# Nanobody variants against a Bacillota thiazole biosynthesis protein

A lone cysteine sits in a loop at this site on the 4-methyl-5(β-hydroxyethyl)-thiazole monophosphate biosynthesis protein from Bacillota, a surface built from loops, helices and strands.

Target sequence: MAKVLAFLADGLEDVEALAVIDLLRRARVETTTVSIKDDNLVTTSHGVMLHADKKFDEINFDEYDVLFLPGGGVGTENLFNCEKLKEKILEFDKAGKTLAAICAAPSVFGRMGLLKGKKATCYPGFEEQLLGATPTGERVVTDGNYITSKGMGTAIDLGLELIKVLVSEEKSEEIAKQVQYK

Starting nanobody (VHH) sequence: EVQLVESGGGLVKPGGSLRLSCAASGFTISDYYMAWFRQAPGKEREFVSAILFGDLTYYADSVKGRFTISRDNAKNSLYLQMNSLRAEDTAVYYCARDDANLGSTYTKFYGYWGQGTLVTVSS

Co-folded model of the target and the binder:
């Protein structure tokens, strides 16, 4: 079963993070939340305090298959400014492991040049930061090992796409019905 | 209707302090993320600081530890306390409203701006 790392920074978007985590855990996909701070406590862009499962330095990255970046304008900048995280993003890309992001956070991959030649989506207005990509404007885009989504209103779409990719289309439809999405 | 009016700019010597104010009208300041931007002569407008819900604050690296953003919801006003000012801080300072509550550092996401207040740091 695939294992997921969800990275939490101060200023992250509450629902984008929690909806994806909730859906993955309903599908029995092991999902570990990781603070990029030297502190497990992270404050969302809407003032909610979250306690991450682990800090960055406690992670054995070889055990994981998916790297997920929630959005938020401030949250995205904090993720991009974390050099240790960007090193791991490059390692996941080289290994062909799954890289997912939503809202402003696809721009982390884009600013690193990792979306060159790929289709992707983002929060409207961030398209120029998807360097070398074809921005589609779709709710969720899967291209190779990259999965991107538009924002808070598409967070469930992203979670369901991840379940489809990591488990099965059947499991994704089952979870969609279970949470009253369909 | 929606207006943002900055004040408190002026001439100050290096190492000095200024406090900028931004009076908001036509909306409730606590309903939006708010930000300060600045524009030096011949340069693009750049992000300085933002205040989000729960009073979470964010700063450009160039001003961290010297500048403090705050707001007073009762006065419907935003503030920027600027300490240890440097010549590089010379700019027109703008108050801006983040209409999407996104928390972006990009000017394109801010729908309403004040007219600006000039800060000059010079010997």
């Amino acid at each position: 079963m695939a294992k997921v790392l969800a990275f939490l920074a101060d200023g992250l978007e509450d629902v984008e993070a929690l909806a994806v985590i909730d859906l993955l855990r309903r599908a029995r996909v092991e999902t570990t939340t990781v603070s990029i701070k030297d502190d497990n406590l992270v404050t969302t862009s809407h003032g909610v305090m979250l306690h991450a499962d682990k800090k960055f330095d406690e992670i054995n990255f070889d055990e994981y298959d998916v790297l997920f970046l929630p959005g938020g304008g401030v949250g995205t900048e904090n993720l991009f400014n974390c050099e240790k995280l960007k090193e791991k993003i490059l390692e996941f890309d080289k290994a062909g492991k799954t890289l997912a992001a939503i809202c402003a956070a696809p721009s982390v991959f884009g600013r690193m040049g990792l979306l060159k030649g790929k289709k992707a989506t983002c929060y409207p207005g961030f398209e120029e930061q998807l360097l070398g990509a074809t921005p589609t404007g779709e709710r969720v885009v899967t291209d190779g090992n990259y999965i991107t989504s538009k924002g808070m209103g598409t967070a469930i779409d992203l979670g369901l796409e991840l379940i489809k990719v990591l488990v099965s289309e059947e499991k994704s439809e089952e979870i969609a019905k279970q949470v009253q999405y369909k | 209707e929606v207006q943002l009016v900055e004040s408190g700019g002026g001439l100050v010597k290096p190492g000095g302090s200024l406090r900028l104010s931004c009076a908001a009208s036509g909306f409730t300041i606590s309903d939006y993320y708010m930000a300060w931007f600045r524009q030096a002569p011949g340069k693009e407008r750049e992000f300085v600081s933002a205040i989000l819900f729960g009073d979470l604050t964010y700063y450009a690296d160039s001003v961290k530890g010297r500048f403090t953003i705050s707001r007073d919801n009762a006065k419907n006003s935003l503030y920027l306390q600027m300490n240890s000012l440097r010549a590089e801080d010379t700019a027109v300072y703008y108050c801006a409203r983040d209409d999407a509550n996104l928390g972006s550092t990009y000017t394109k996401f801010y729908g309403y701006w004040g007219q600006g207040t000039l800060v000059t740091v010079s010997s």

Structures here are modelled, and every stated effect on binding comes from a computed assessment of the interface, not an experiment. Numbering runs sequentially along each chain and follows no antibody scheme. All edits are to the binder, and each round is compared with the parent sequence, the best design up to that point.

## Round 1: Position 109

Asparagine in place of Phe109, in CDR3, is predicted to weaken binding. The phenylalanine lies against the target loop of Tyr123, Pro124, Gly125 and Phe126, whereas the variant cannot be placed reliably. A small polar amide is probably a poor partner for this largely nonpolar surface. Phe109 stays.

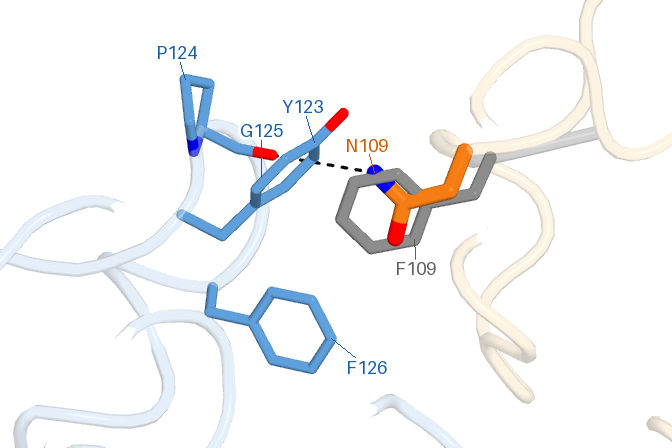
Asparagine (orange) in place of Phe109 (gray), with target Tyr123, Pro124, Gly125 and Phe126 in blue. Only one of the repeated predictions is pictured each time, with dashes for its possible hydrogen bonds; the description keeps to bonds found in a majority of the models.

## Round 2: Position 58

With valine in place of Tyr58, in CDR2, predicted binding weakens. The tyrosine rests on target Val74 and Glu77, both helical residues. The variant has no dependable pose, but valine may simply be too short to cover them. The edit is dropped.

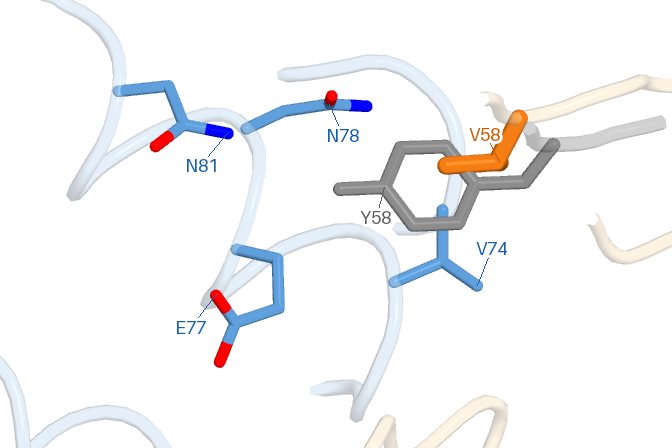
Valine in place of Tyr58, beside target Val74, Glu77, Asn78 and Asn81.

## Round 3: Position 53

Tryptophan in place of Phe53, in CDR2, leaves predicted binding about the same. Either ring meets target His46. Tryptophan adds a hydrogen bond to that residue's backbone, and binder Tyr33 also gains one to His46. These bonds may only repay the cost of displacing water. The parent sequence keeps Phe53.

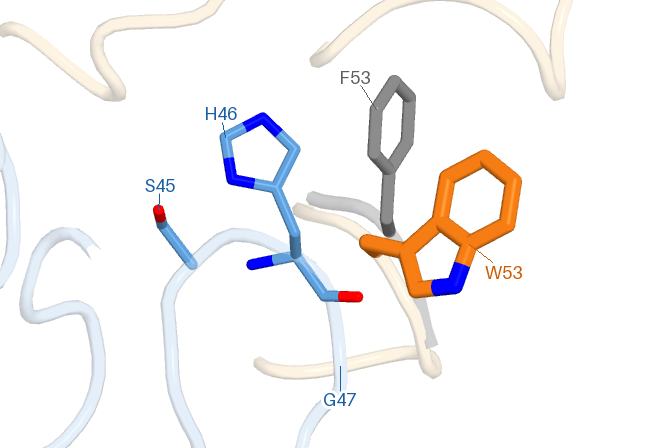
Tryptophan in place of Phe53, near target Ser45, His46 and Gly47.

## Round 4: Position 104

Phenylalanine in place of Ser104, in CDR3, is predicted to strengthen binding. Serine only grazes target Gly73 and Phe126, while the ring settles against Gly72, Gly73, Cys103, Tyr123 and Phe126. Elsewhere, binder Tyr58 gains a hydrogen bond to target Asn81, binder Tyr33 loses one to target Ser45, and binder Leu102 loses touch with target Phe126. The newly buried surface plausibly outweighs these losses, and the edit is carried forward.

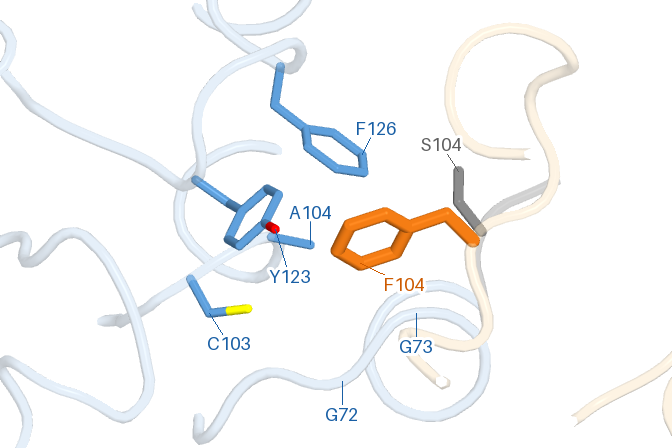
Phenylalanine in place of Ser104, among target Gly72, Gly73, Cys103, Tyr123 and Phe126.

## Round 5: Positions 58, 102 and 108

Serine in place of Tyr58, phenylalanine in place of Leu102 and serine in place of Lys108 are together predicted to weaken binding sharply. In the parent sequence, all three make hydrogen bonds to the target: Tyr58 to Asn81, Leu102 backbone to backbone with Gly73, and Lys108 to the Gly125 backbone. The serines may fall short of their partners, but no trustworthy pose emerges and no single edit can be blamed. None is kept.

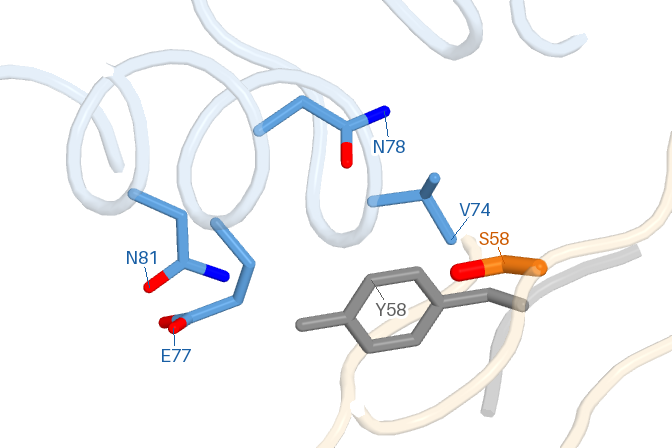
Serine in place of Tyr58, with target Val74, Glu77, Asn78 and Asn81.

## Round 6: Position 106

Leucine in place of Tyr106, in CDR3, makes little difference to predicted binding. Tyrosine contacts target Phe126 and Gln129 and hydrogen-bonds to the latter. Leucine keeps only Phe126, while binder Phe104 picks up target Ala104. The Gln129 bond therefore seems dispensable. The parent sequence is unchanged.

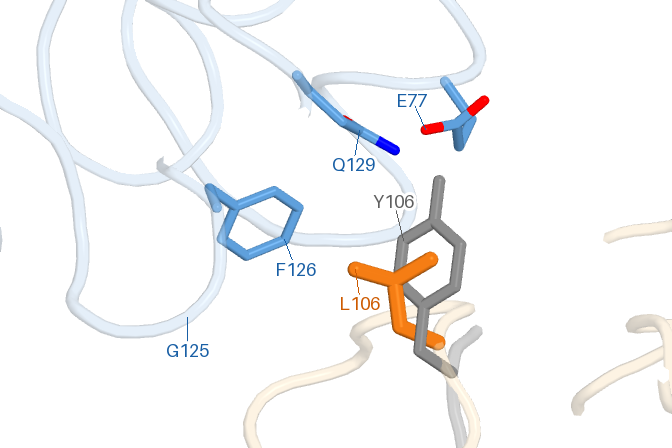
Leucine in place of Tyr106, beside target Phe126 and Gln129.

## Round 7: Position 52

Aspartate in place of Leu52, in CDR2, is expected to weaken binding. Leucine fits against target Ser45 and Val74, whereas aspartate merely brushes Thr44 and Ser45. The edit probably trades useful hydrophobic contact for a charge that is costly to bury. Leu52 stays.

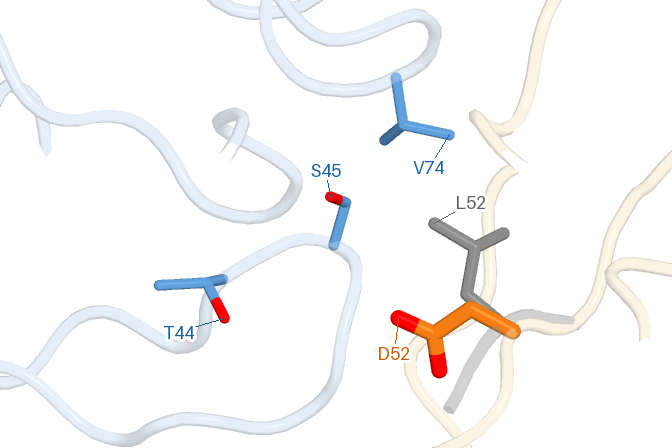
Aspartate in place of Leu52, near target Thr44, Ser45 and Val74.

## Round 8: Positions 56, 106 and 109

With tyrosine in place of Leu56, aspartate in place of Tyr106 and tyrosine in place of Phe109, predicted binding weakens greatly. Beforehand, Leu56 in CDR2 touches target Asp10, Tyr106 meets target Phe126 and Gln129, and Phe109 covers target Tyr123, Gly125 and Phe126. The variant's placement is uncertain. Extra polarity beside the target's aromatic rings may hurt, though the edits cannot be separated. All are dropped.

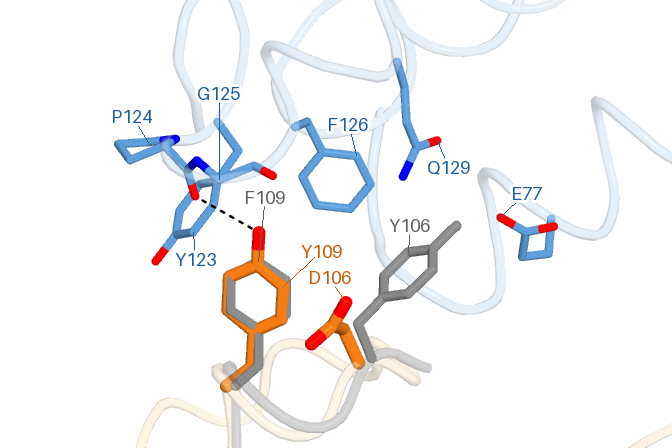
Tyrosine in place of Phe109 and aspartate in place of Tyr106, with target Tyr123, Phe126 and Gln129.

## Round 9: Position 33

With phenylalanine in place of Tyr33, in CDR1, predicted binding strengthens. Removing the hydroxyl costs a hydrogen bond to the target's Ser45 backbone, but the ring now contacts His46 as well as Ser45. Binder Asn101 gains a backbone hydrogen bond to target His46, and binder Phe104 reaches target Ala104. The ring may seat more comfortably without a polar tip. Phe33 joins the parent sequence.

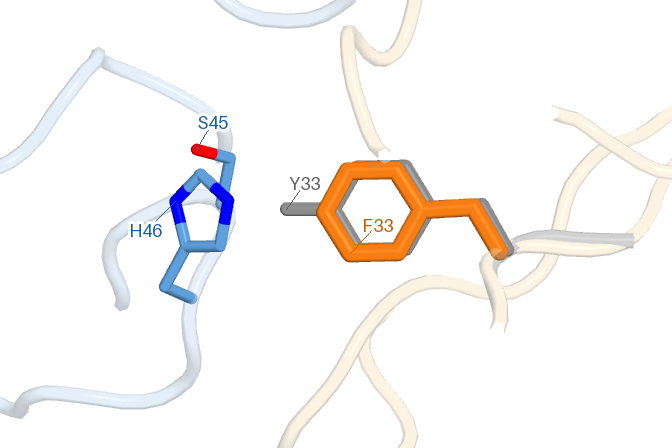
Phenylalanine in place of Tyr33, beside target Ser45 and His46.

## Round 10: Positions 52, 53 and 58

Phenylalanine in place of Leu52, tryptophan in place of Phe53 and lysine in place of Tyr58 are predicted to weaken binding severely. The original CDR2 residues together engage target Ser45, His46 and the helical face from Val74 to Asn81, while the variant yields no reliable arrangement. Tryptophan alone is tolerated in round 3, so crowding at 52 or loss of the ring at 58 seems likelier, though neither is isolated. The parent sequence stands.

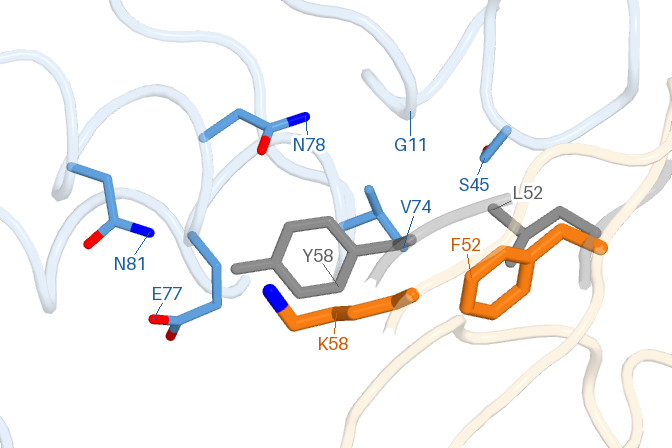
Lysine in place of Tyr58 and phenylalanine in place of Leu52, with target Ser45, Val74, Glu77 and Asn81.

## Round 11: Position 106

Leucine in place of Tyr106, now alongside Phe33, leaves predicted binding essentially level. As before, contact with target Phe126 survives, while the contact and hydrogen bond with Gln129 go. Water may satisfy that glutamine about as well as tyrosine does. The edit is not adopted in this round.

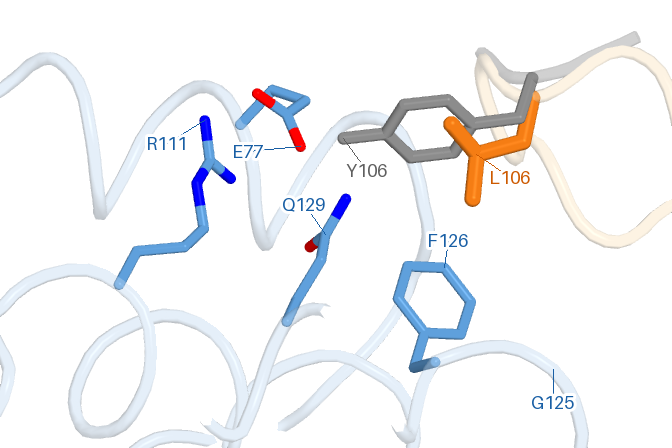
Leucine in place of Tyr106, with target Glu77, Arg111, Phe126 and Gln129.

## Round 12: Positions 33, 54 and 109

Combining tryptophan in place of Phe33, lysine in place of Gly54 and isoleucine in place of Phe109 is predicted to weaken binding greatly. In the parent sequence, Phe33 meets target Ser45 and His46, Gly54 skims target Gly47, and Phe109 covers the target's aromatic loop. The new contacts cannot be modelled with confidence. Losing the ring at 109 would echo round 1, but bulk at 33 or charge at 54 could also contribute. None is retained.

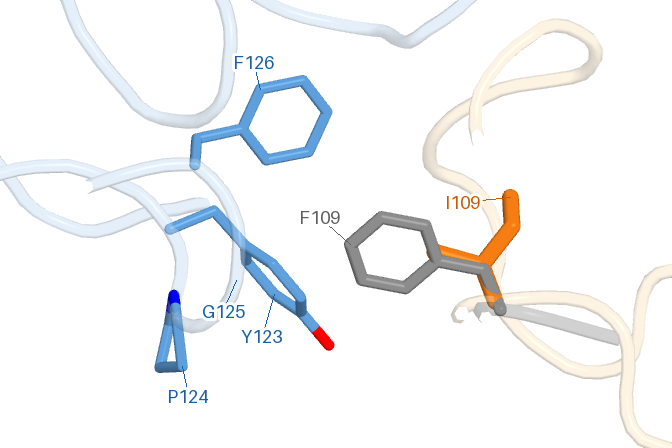
Isoleucine in place of Phe109, beside target Tyr123, Pro124, Gly125 and Phe126.

## Round 13: Positions 54, 104 and 106

Combining leucine in place of Gly54, glycine in place of Phe104 and leucine in place of Tyr106 is predicted to strengthen binding. Leu54 extends from CDR2 onto the target's strand residues Thr43, Gly47 and Met49. Gly104 gives up the ring's broad contacts and scarcely reaches target Gly73, while Leu106 only skims target Phe126 and Gln129. Binder Leu102 regains target Phe126, and binder Asn101 loses its bond to target His46.

Either the new strand contact or a less crowded CDR3 could account for the gain, and this round alone cannot say which. All three edits are carried forward.

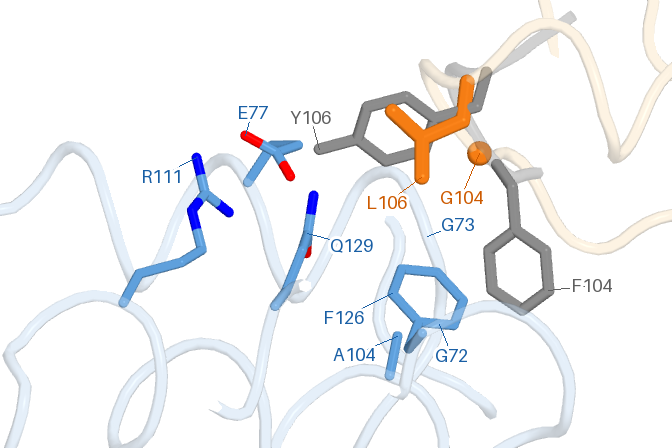
Glycine in place of Phe104 and leucine in place of Tyr106, with target Gly73, Phe126 and Gln129.

## Round 14: Position 103

Tyrosine in place of Gly103, in CDR3, is predicted to weaken binding sharply. The backbone hydrogen bond with target Val74 persists and the ring adds contact with target His46, so the contacts do not explain the loss. The loop may need glycine's small size or its unusual backbone angles. Gly103 stays.

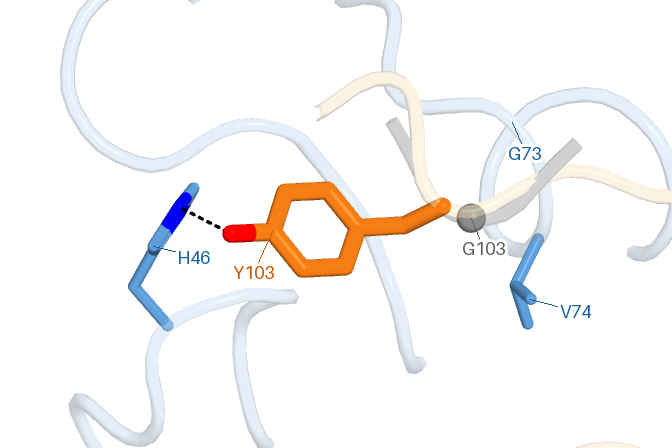
Tyrosine in place of Gly103, near target His46, Gly73 and Val74.

## Round 15: Position 33

With tyrosine in place of Phe33, predicted binding is far weaker. Both rings touch target Ser45, and tyrosine restores the hydrogen bond to its backbone. The direction agrees with round 9, suggesting that accommodating the hydroxyl costs more than its bond returns, although the contacts leave the size of the effect unexplained. Phe33 is kept.

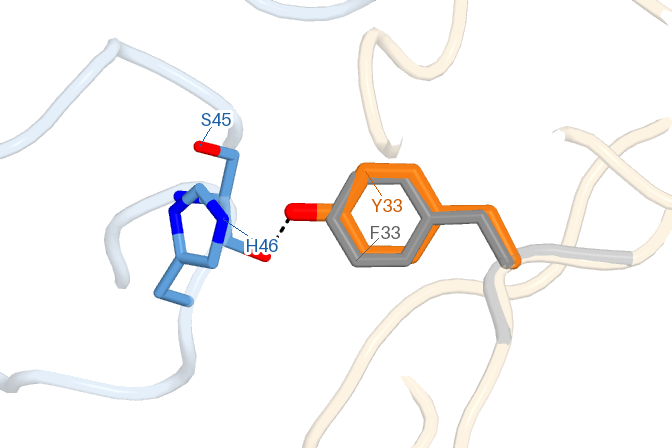
Tyrosine in place of Phe33, beside target Ser45 and His46.

## Round 16: Position 54

Glycine in place of Leu54 has no clear effect on predicted binding. Contacts with target Thr43 and Met49 vanish and only a faint touch on Gly47 remains, so this strand patch apparently contributes little. The variant differs from that of round 11 only at binder position 104, which indirectly points to Gly104 as the source of the gain in round 13, at least alongside Leu106. The parent sequence keeps Leu54.

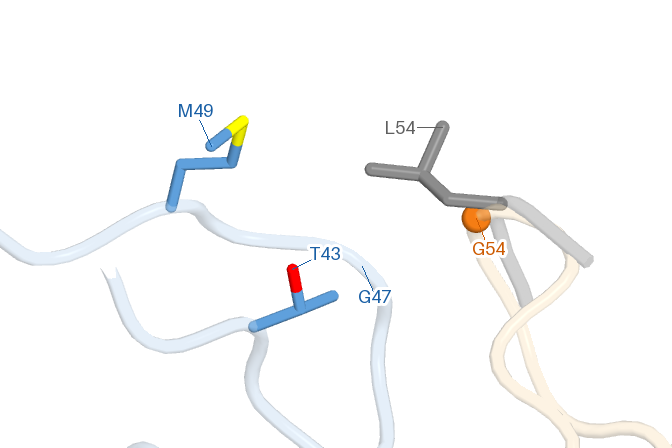
Glycine in place of Leu54, with target Thr43, Gly47 and Met49.

## Round 17: Position 53

Glutamine in place of Phe53 is predicted to weaken binding. Glutamine still meets target His46 and adds both contact and a backbone-to-backbone hydrogen bond with Ser45. Binder Leu106 gains contact with target Phe126, while binder Leu54 loses target Thr43. Since tryptophan is tolerated here and glutamine is less so, the histidine seems to prefer an aromatic neighbour. Phe53 stays.

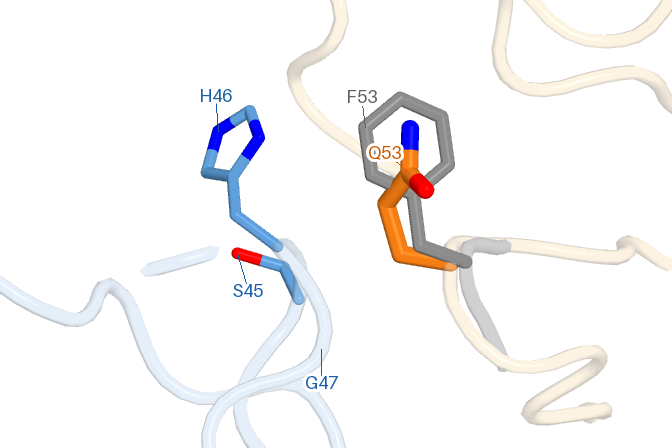
Glutamine in place of Phe53, near target Ser45, His46 and Gly47.

## The best design

The round 13 design ranks highest and is predicted to bind far more strongly than the start, with a confidently modelled interface. It carries phenylalanine in place of Tyr33, leucine in place of Gly54, glycine in place of Ser104 and leucine in place of Tyr106.

Final sequence: EVQLVESGGGLVKPGGSLRLSCAASGFTISDYFMAWFRQAPGKEREFVSAILFLDLTYYADSVKGRFTISRDNAKNSLYLQMNSLRAEDTAVYYCARDDANLGGTLTKFYGYWGQGTLVTVSS

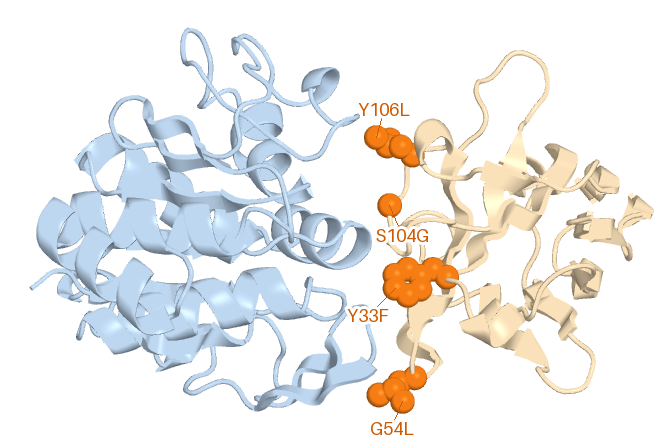
The final complex, with the target pale blue, the binder pale orange and side chains that differ from the start as orange spheres.

## What this target wants from a binder

The predictions favor hydrophobic and aromatic side chains on three patches. Around target Ser45 and His46, they favor phenylalanine at binder position 33 and an aromatic ring at 53. Along target Val74 to Asn81, they favor binder Leu52 and Tyr58. Over the target loop from Tyr123 to Phe126, they favor binder Phe109.

In the model, binder Leu102 and Gly103 pair their backbones with target Gly73 and Val74, and binder Lys108 bonds to the target's Gly125 backbone, though positions 102 and 108 are never tested alone. Glycine is favored at 103. At 104, phenylalanine outranks serine, and glycine appears better still on indirect evidence. Positions 54 and 106 are more forgiving, accepting glycine or leucine and tyrosine or leucine, respectively.

The predictions argue against tyrosine at 33, aspartate at 52, a short side chain at 58, bulk at 103 and polar amides at 53 or 109. An extra hydrogen bond or contact does not by itself mean stronger predicted binding at this site.